# A minibinder for a colicin D immunity protein domain

Our target is a colicin D immunity protein domain-containing protein from an unclassified Micromonospora, possibly just one domain of it.

Target sequence: MELSLTYYREGSREGEEEAVRIMARRLLAQTITPRDLTEWAYKFISWDGTPLADELIALDNAYEYADAVHDGQPYTSTATADIDAEVIGEARRLVGNAAESS

Starting binder: MKLTKEEFKEVVKEIVEEIEKAFKEGNEEEVKRLLKELKEVAKDNHEIDADKFIFSYIQPEDFERTGSEAIAKIQLRFIKELL

This is the structural model for those sequences.
Amino acid sequence: MELSLTYYREGSREGEEEAVRIMARRLLAQTITPRDLTEWAYKFISWDGTPLADELIALDNAYEYADAVHDGQPYTSTATADIDAEVIGEARRLVGNAAESS
Amino acid sequence: MKLTKEEFKEVVKEIVEEIEKAFKEGNEEEVKRLLKELKEVAKDNHEIDADKFIFSYIQPEDFERTGSEAIAKIQLRFIKELL
Repeated sequence: MELSLTYYREGSREGEEEAVRIMARRLLAQTITPRDLTEWAYKFISWDGTPLADELIALDNAYEYADAVHDGQPYTSTATADIDAEVIGEARRLVGNAAESS
Repeated sequence: MKLTKEEFKEVVKEIVEEIEKAFKEGNEEEVKRLLKELKEVAKDNHEIDADKFIFSYIQPEDFERTGSEAIAKIQLRFIKELL
């Protein structure tokens, strides 16, 4: 038996949606960074998965733009502060929508 | 038509300003059209754009998928930083 019936199967629409909400909660609890969340969404959900991740995936593109603009040079978190804020705001929406649904 | 480097910068700047105006007017279809136009202008002028890679920062799909003005404005910020 799978470890928990409260976890949706990975790869299903319901499983992807729950995984997105779990990862958003991790960001809000500060156990991962905003970029960790967007990279996860791009890699494991992609444009082909749940549309709940669409904003996170677009924001991962924004982090890639920041890297490219700096040509591999270090840059401070202030250079991506607007991206971080949008990711955090999106995480709050994702978690808040799940709370309303329950 | 072939553009000089200065003409390319002015065209990109003008299109970015039109996108910002379309956002103020709430015209999402115009934003989508202008983002595609911006990508085509950068694509058509790849030789001038080669060291700036403005083409790479234009992803119309990001706005088409999300409808997010905030995400689009972040994208435009990076383009403006390269001008």

Every structure and every effect on binding that follows is a computer prediction, and none has been measured.

## Contacts with the target's D54, E55 and V69

We begin with T66→K, in the binder's third helix, and in the model it seems to hurt binding badly. The threonine rests against the target's D54 and E55. You might expect a lysine to be welcome beside those acids, yet the mutant cannot be placed on the target with any confidence. My inference is that this spot has room for a compact side chain, and that a favorable charge cannot make up for a long one. The starting design remains our incumbent, the design to beat.

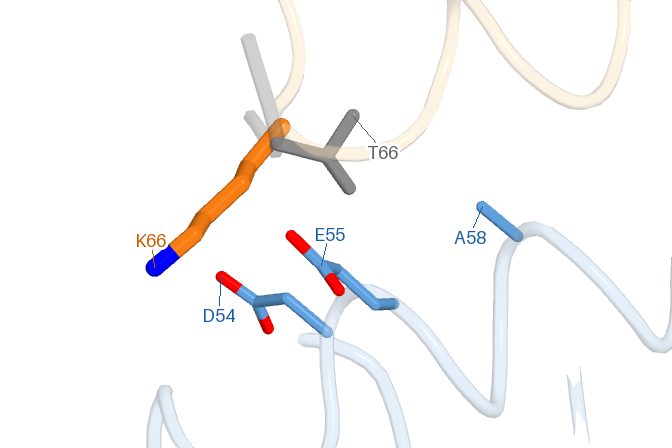
T66→K beside the target's D54, E55 and A58, with the old side chain in gray, the new one in orange and target residues in blue. These views use one predicted model apiece and draw its polar contacts as dashes; the discussion ignores those that don't recur across predictions.

Next comes E81→M, in the binder's fourth helix, and the predicted change in binding is a decrease. The glutamate only grazes the target's V69. Methionine looks like a natural partner for a valine, but the modelled complex becomes too uncertain to read. So faint an original contact does not explain the loss, and we keep the glutamate.

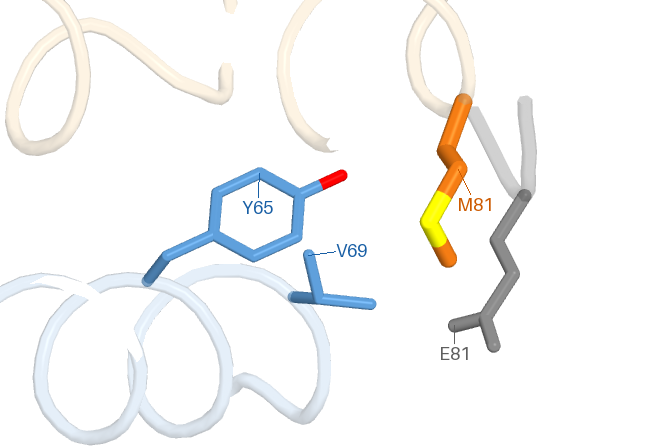
E81→M with the target's Y65 and V69.

With F78→N, on the same helix, predicted engagement of the target wanes sharply. The phenylalanine lies against the target's Y65, A66, V69 and I83, a largely hydrophobic patch. Asparagine is smaller and polar, and the mutant has no dependable binding arrangement. Presumably the ring buries a surface that a short amide cannot cover. F78 stays.

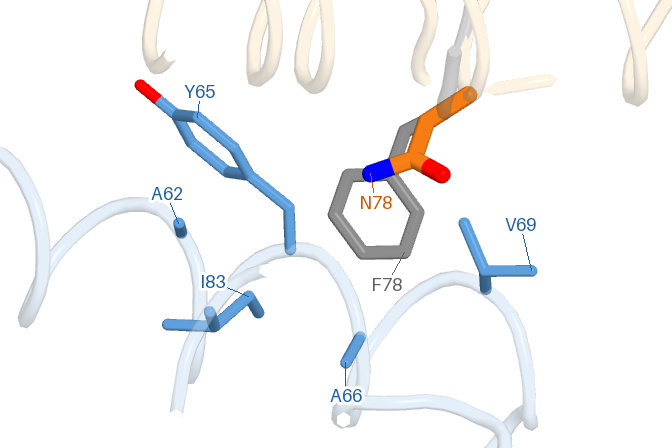
F78→N, with the mutant overlaid on the earlier design's pose, near the target's A62, Y65, A66, V69 and I83.

Now take E81→L. Between the incumbent and this mutant, the better predicted binder is the incumbent, by a wide margin. Once again we give up a glutamate that just brushes the target's V69, and once again the model cannot settle on a complex. Methionine and leucine differ in shape, but both remove a negative charge and add a greasy surface. I suspect that shared change is the trouble, although the contacts cannot confirm it.

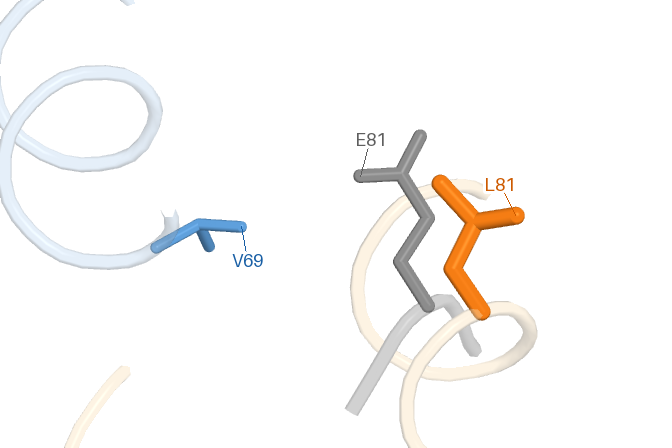
E81→L, with the mutant overlaid on the earlier design's pose, near the target's V69.

## Helix 3 near the target's W47 and Y65

That brings us to E61→Y, in the binder's third helix, which I read as a predicted gain for binding. The glutamate leans on W47, in a loop of the target, and the tyrosine keeps the same partner. An aromatic ring plausibly offers a tryptophan a broader, less polar surface than glutamate does.

The interface also adjusts elsewhere. The binder's D62 now meets W47 too, and its Q75 forms a hydrogen bond to the backbone of the target's A58, while its A70 loses contact with the target's E86. Some of the benefit may come from that resettling. This mutant becomes the incumbent.

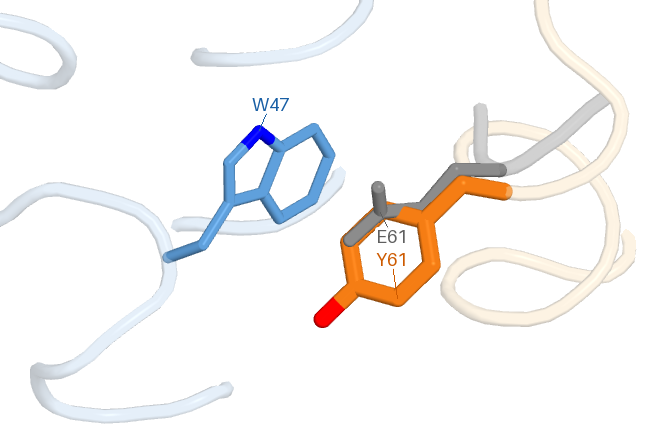
E61→Y with the target's W47.

On that background we have I58→N, also in the binder's third helix, and it seems to help predicted binding. The isoleucine is only just in reach of the target's Y65, and the asparagine lightly touches both Y65 and the target's N61. A polar amide may be more comfortable at this margin than a poorly buried hydrocarbon. Still, no new hydrogen bond appears, and such light contacts leave the reason open. We carry N58 forward along with Y61.

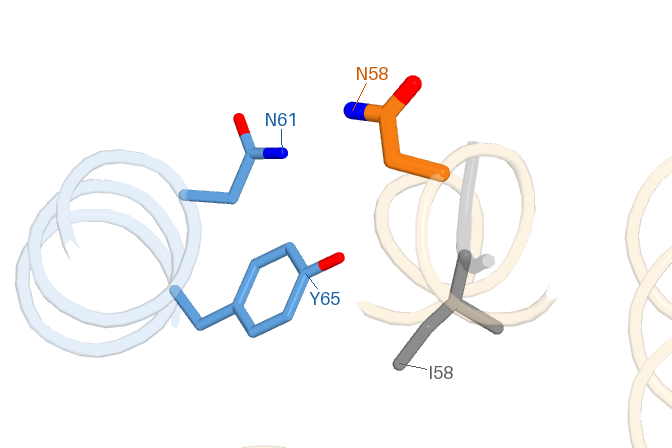
I58→N with the target's N61 and Y65.

## The binder's loop and first two helices

For A50→P, in the loop before the binder's third helix, the computed change in binding is downward. Neither alanine nor proline keeps up any contact with the target. The mutant actually adds interactions elsewhere: a backbone hydrogen bond between the binder's Q59 and the target's Y65, and closer packing of the binder's E81 on the target's V69. Those additions do not explain a loss. Proline restricts the backbone and may bend the loop unfavorably, but that is a guess. We keep the alanine.

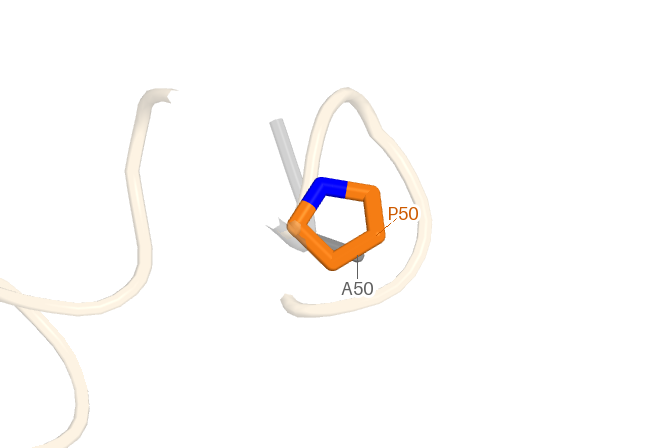
A50→P, with the old binder overlaid on the new pose and no target residue near enough to draw.

One residue along, D51→K weakens the modelled engagement of the target. Aspartate and lysine both merely skim the target's A68, so the contacts give us no explanation. Reversing the charge could disturb the electrostatics of the binder's own loop. Notice that the target's many acidic residues do not make an extra lysine helpful by default. D51 is retained.

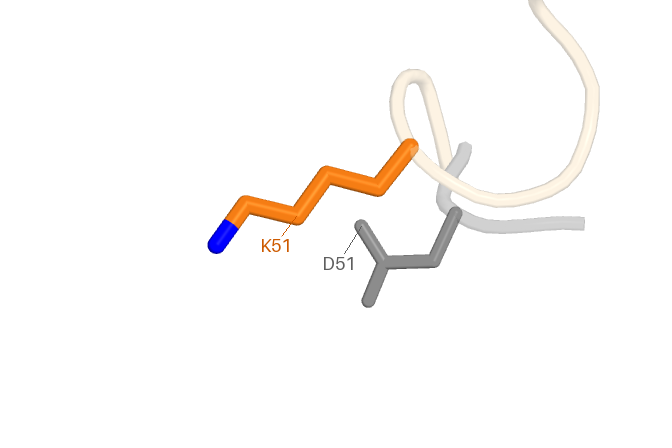
D51→K, with no target residue near enough to draw.

Consider V16→A, in the binder's first helix. Of the two designs, the incumbent is expected to be much the better binder. Position 16 has no lasting contact with the target in either one, so the cause is probably indirect. The valine may help pack the binder's helices together, and trimming it to alanine could loosen the structure that holds the binding face in place. The valine stays.

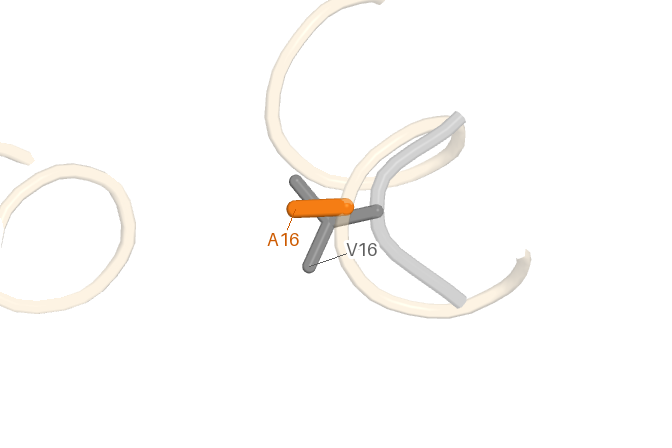
V16→A, with no target residue close enough to show.

Then there is V31→A, in the binder's second helix. As I see the prediction, it is a non-event for binding. Here too, neither side chain makes steady contact with the target. So the same chemical change is costly at position 16 and tolerated at position 31, perhaps because the fold depends less on this valine. With nothing gained, the incumbent stands.

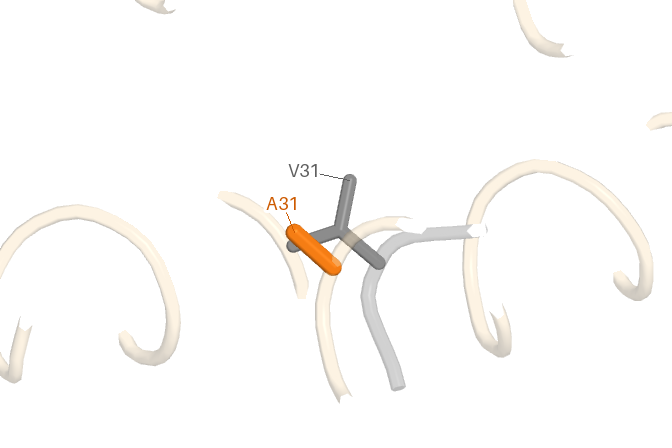
V31→A, with no target residue within drawing range.

## Around the target's A58, N61 and Y65

Back in the binder's third helix, D62→T appears in the model to hurt binding. The aspartate sits against the target's W47 and A58 and hydrogen-bonds to the target's N61. Threonine preserves the packing but loses the hydrogen bond, perhaps because its hydroxyl lacks the reach of the carboxylate.

The binder's fourth helix changes its contacts as well. Its I79, E81 and L82 gain packing on the target's Y65, V69 and A68, respectively, while its I74 parts from the target's E86. I infer that the added packing does not make up for the lost polar bond and the shifted fit. We stay with D62.

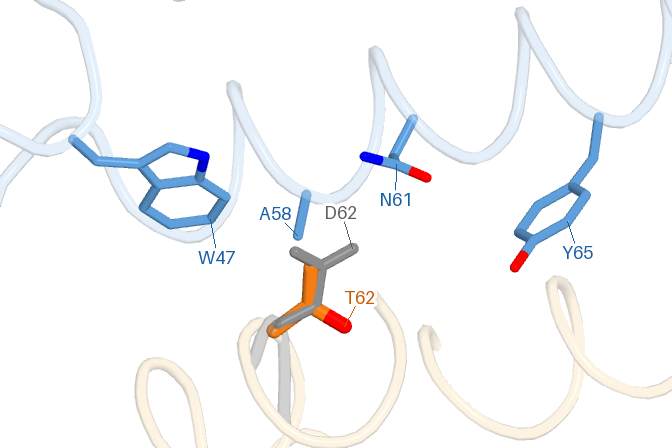
D62→T with the target's W47, A58, N61 and Y65.

For Q75→F, in the binder's fourth helix, the calculation gives a decrease in binding. The glutamine both lies against the target's Y65 and hydrogen-bonds to the backbone of the target's A58. Phenylalanine still meets Y65, but its ring has no polar group to supply that bond. The binder's D62 also loses its contact with the target's W47. These are interactions that arrived with Y61, which suggests that they contribute to the fit. Q75 remains.

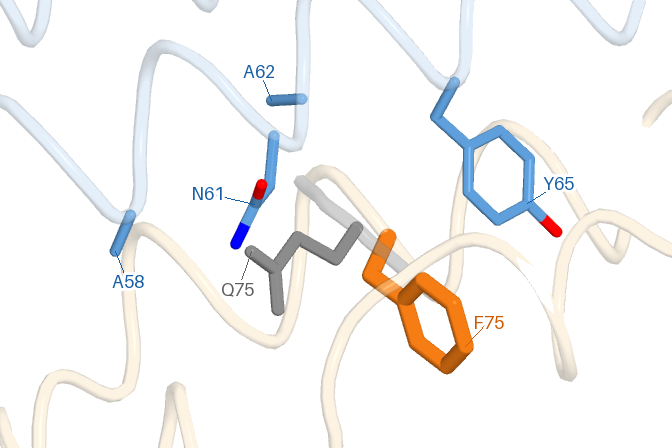
Q75→F with the target's A58, N61, A62 and Y65.

With F55→M, in the binder's third helix, predicted engagement of the target carries on essentially unchanged. The phenylalanine contacts the target's Y65 and A68, and there is a backbone hydrogen bond between this residue and Y65. Methionine keeps only the packing on Y65. Apparently a flexible hydrophobic side chain covers the tyrosine well enough, and not every lost hydrogen bond carries a visible cost. The incumbent keeps its phenylalanine.

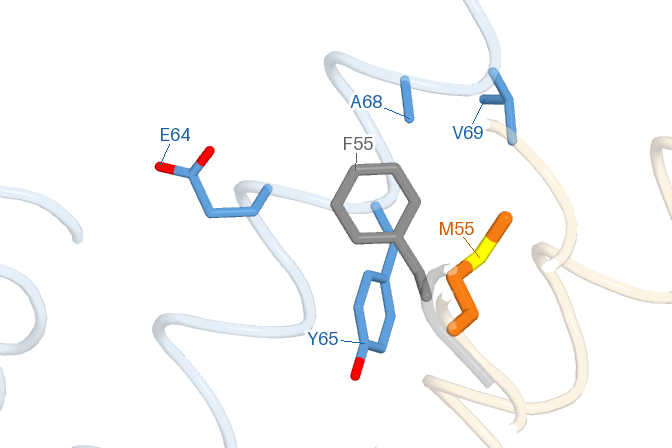
F55→M with the target's E64, Y65, A68 and V69.

## The face of helix 4

Now for I74→N. Set it beside the incumbent, and the incumbent is by far the better predicted binder. The binder's isoleucine nestles against the target's D82, I83 and E86. With asparagine, we get no trustworthy placement on the target. Acidic neighbors might suggest a polar site, but their side chains have carbon stems, and together with I83 these probably form a surface that suits a snug hydrophobic residue. We keep I74.

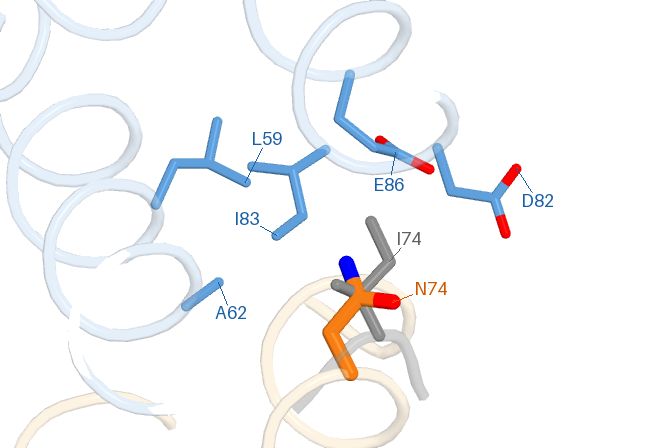
I74→N with the target's L59, A62, D82, I83 and E86.

A turn of the helix away is I71→R, and to my eye the prediction is a heavy loss for binding. The binder's isoleucine fits against the target's E55, A58 and L59. Arginine could in principle pair with E55, but the model finds no convincing complex. The likely difficulty is putting a long, charged group where the target's alanine and leucine need a compact, nonpolar partner. This echoes T66→K, and the isoleucine stays.

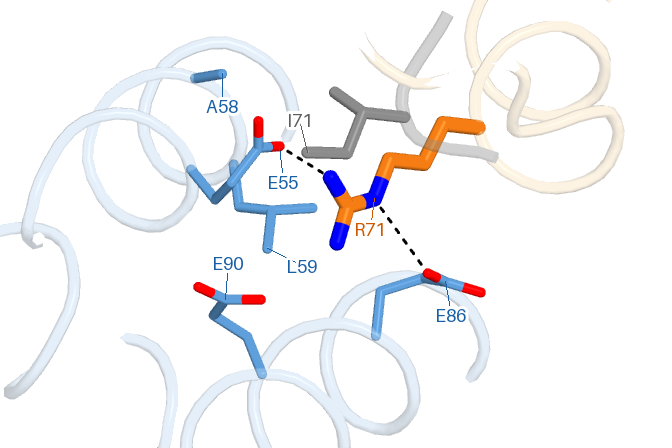
I71→R with the target's E55, A58, L59, E86 and E90.

We return to the binder's position 74 with I74→F, which seems, computationally, to hurt binding a great deal. The isoleucine's fit against the target's D82, I83 and E86 gives way to a complex too uncertain to interpret. Phenylalanine is hydrophobic, so hydrophobicity alone is not enough here. Taking this together with the asparagine, I infer that the site needs both the nonpolar character and roughly the shape of isoleucine. The incumbent is unchanged.

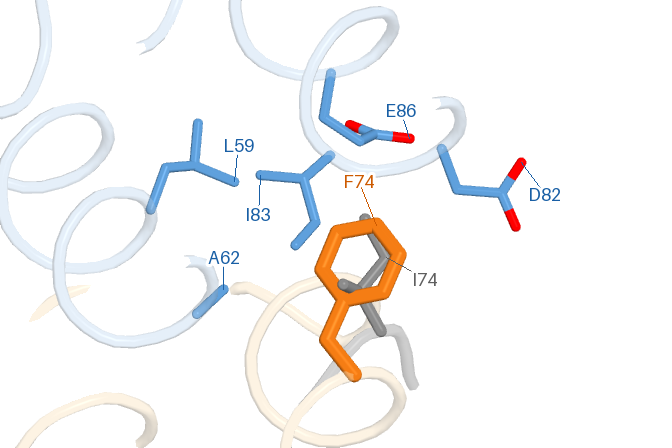
I74→F with the target's L59, A62, D82, I83 and E86.

E81→M comes up again, now in the binder carrying N58 and Y61, and the predicted change in binding is a large decrease. This time we can inspect the contacts. Methionine does pack on the target's V69, which glutamate only grazes, but the salt bridge between the binder's K52 and the target's D71 disappears.

Every hydrophobic replacement tried at position 81 has lowered predicted binding. The glutamate may help organize the charged residues at this edge of the interface, although we see the broken bridge only in this mutant. E81 stays.

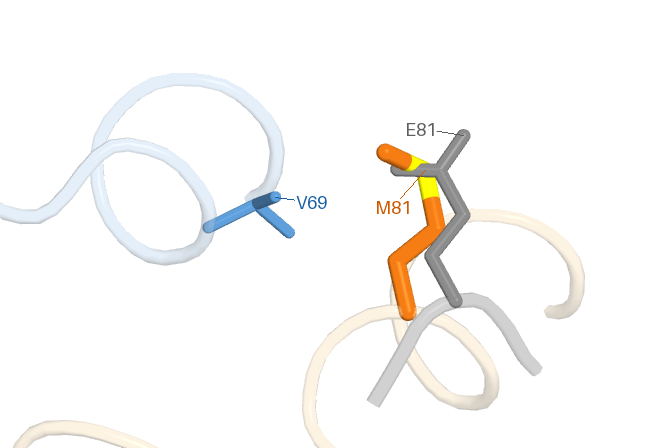
E81→M with the target's V69.

With F78→T, the binder's modelled engagement of the target falls off. The phenylalanine spans the target's Y65, A66, V69 and I83, whereas threonine reaches only Y65. The loss is milder than the one with asparagine, though that was in the starting design, so the comparison is loose. Both results suggest that a small, polar side chain leaves too much of this patch uncovered. We keep F78.

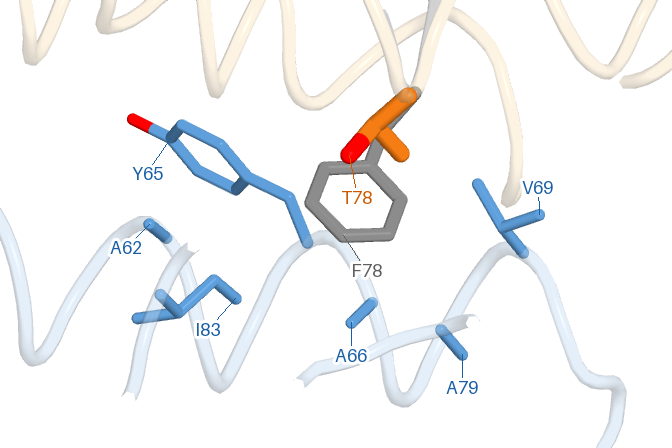
F78→T with the target's A62, Y65, A66, V69, A79 and I83.

## What this target wants from a binder

The best design overall is the starting binder with E61→Y and I58→N. It is predicted to bind far better than the start, and its interface is modelled with confidence.

Final binder: MKLTKEEFKEVVKEIVEEIEKAFKEGNEEEVKRLLKELKEVAKDNHEIDADKFIFSYNQPYDFERTGSEAIAKIQLRFIKELL

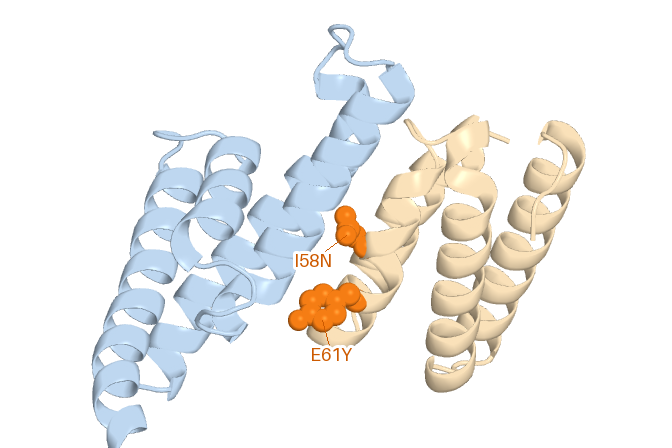
The whole final complex, with the target in pale blue, the binder in pale orange and the side chains that differ from the start as orange spheres.

The predictions favor a closely fitted hydrophobic face on the binder's fourth helix. That means isoleucine at 71 against the target's E55, A58 and L59, isoleucine at 74 against its D82, I83 and E86, and a large ring at 78 across its Y65, A66, V69 and I83. On the binder's third helix, they favor a compact residue at 66, tyrosine at 61 against the target's W47, and asparagine over isoleucine at 58. Position 55 accepts either phenylalanine or methionine against the target's Y65.

Around that packing, the models favor specific polar links, from the binder's D62 to the target's N61 and from its Q75 to the backbone of the target's A58. The binder's K52, R65 and R77 form salt bridges with the target's D71, D54 and D82, respectively, though none of those binder residues was substituted to test its worth.

The same predictions argue against long positive side chains at the binder's positions 51, 66 and 71, small polar ones at 74 and 78, an aromatic ring at 74 or 75, and hydrophobic replacements for E81. Away from the contact surface, they favor keeping the binder's V16 and leaving proline out of position 50, probably because the binding face depends on the fold behind it.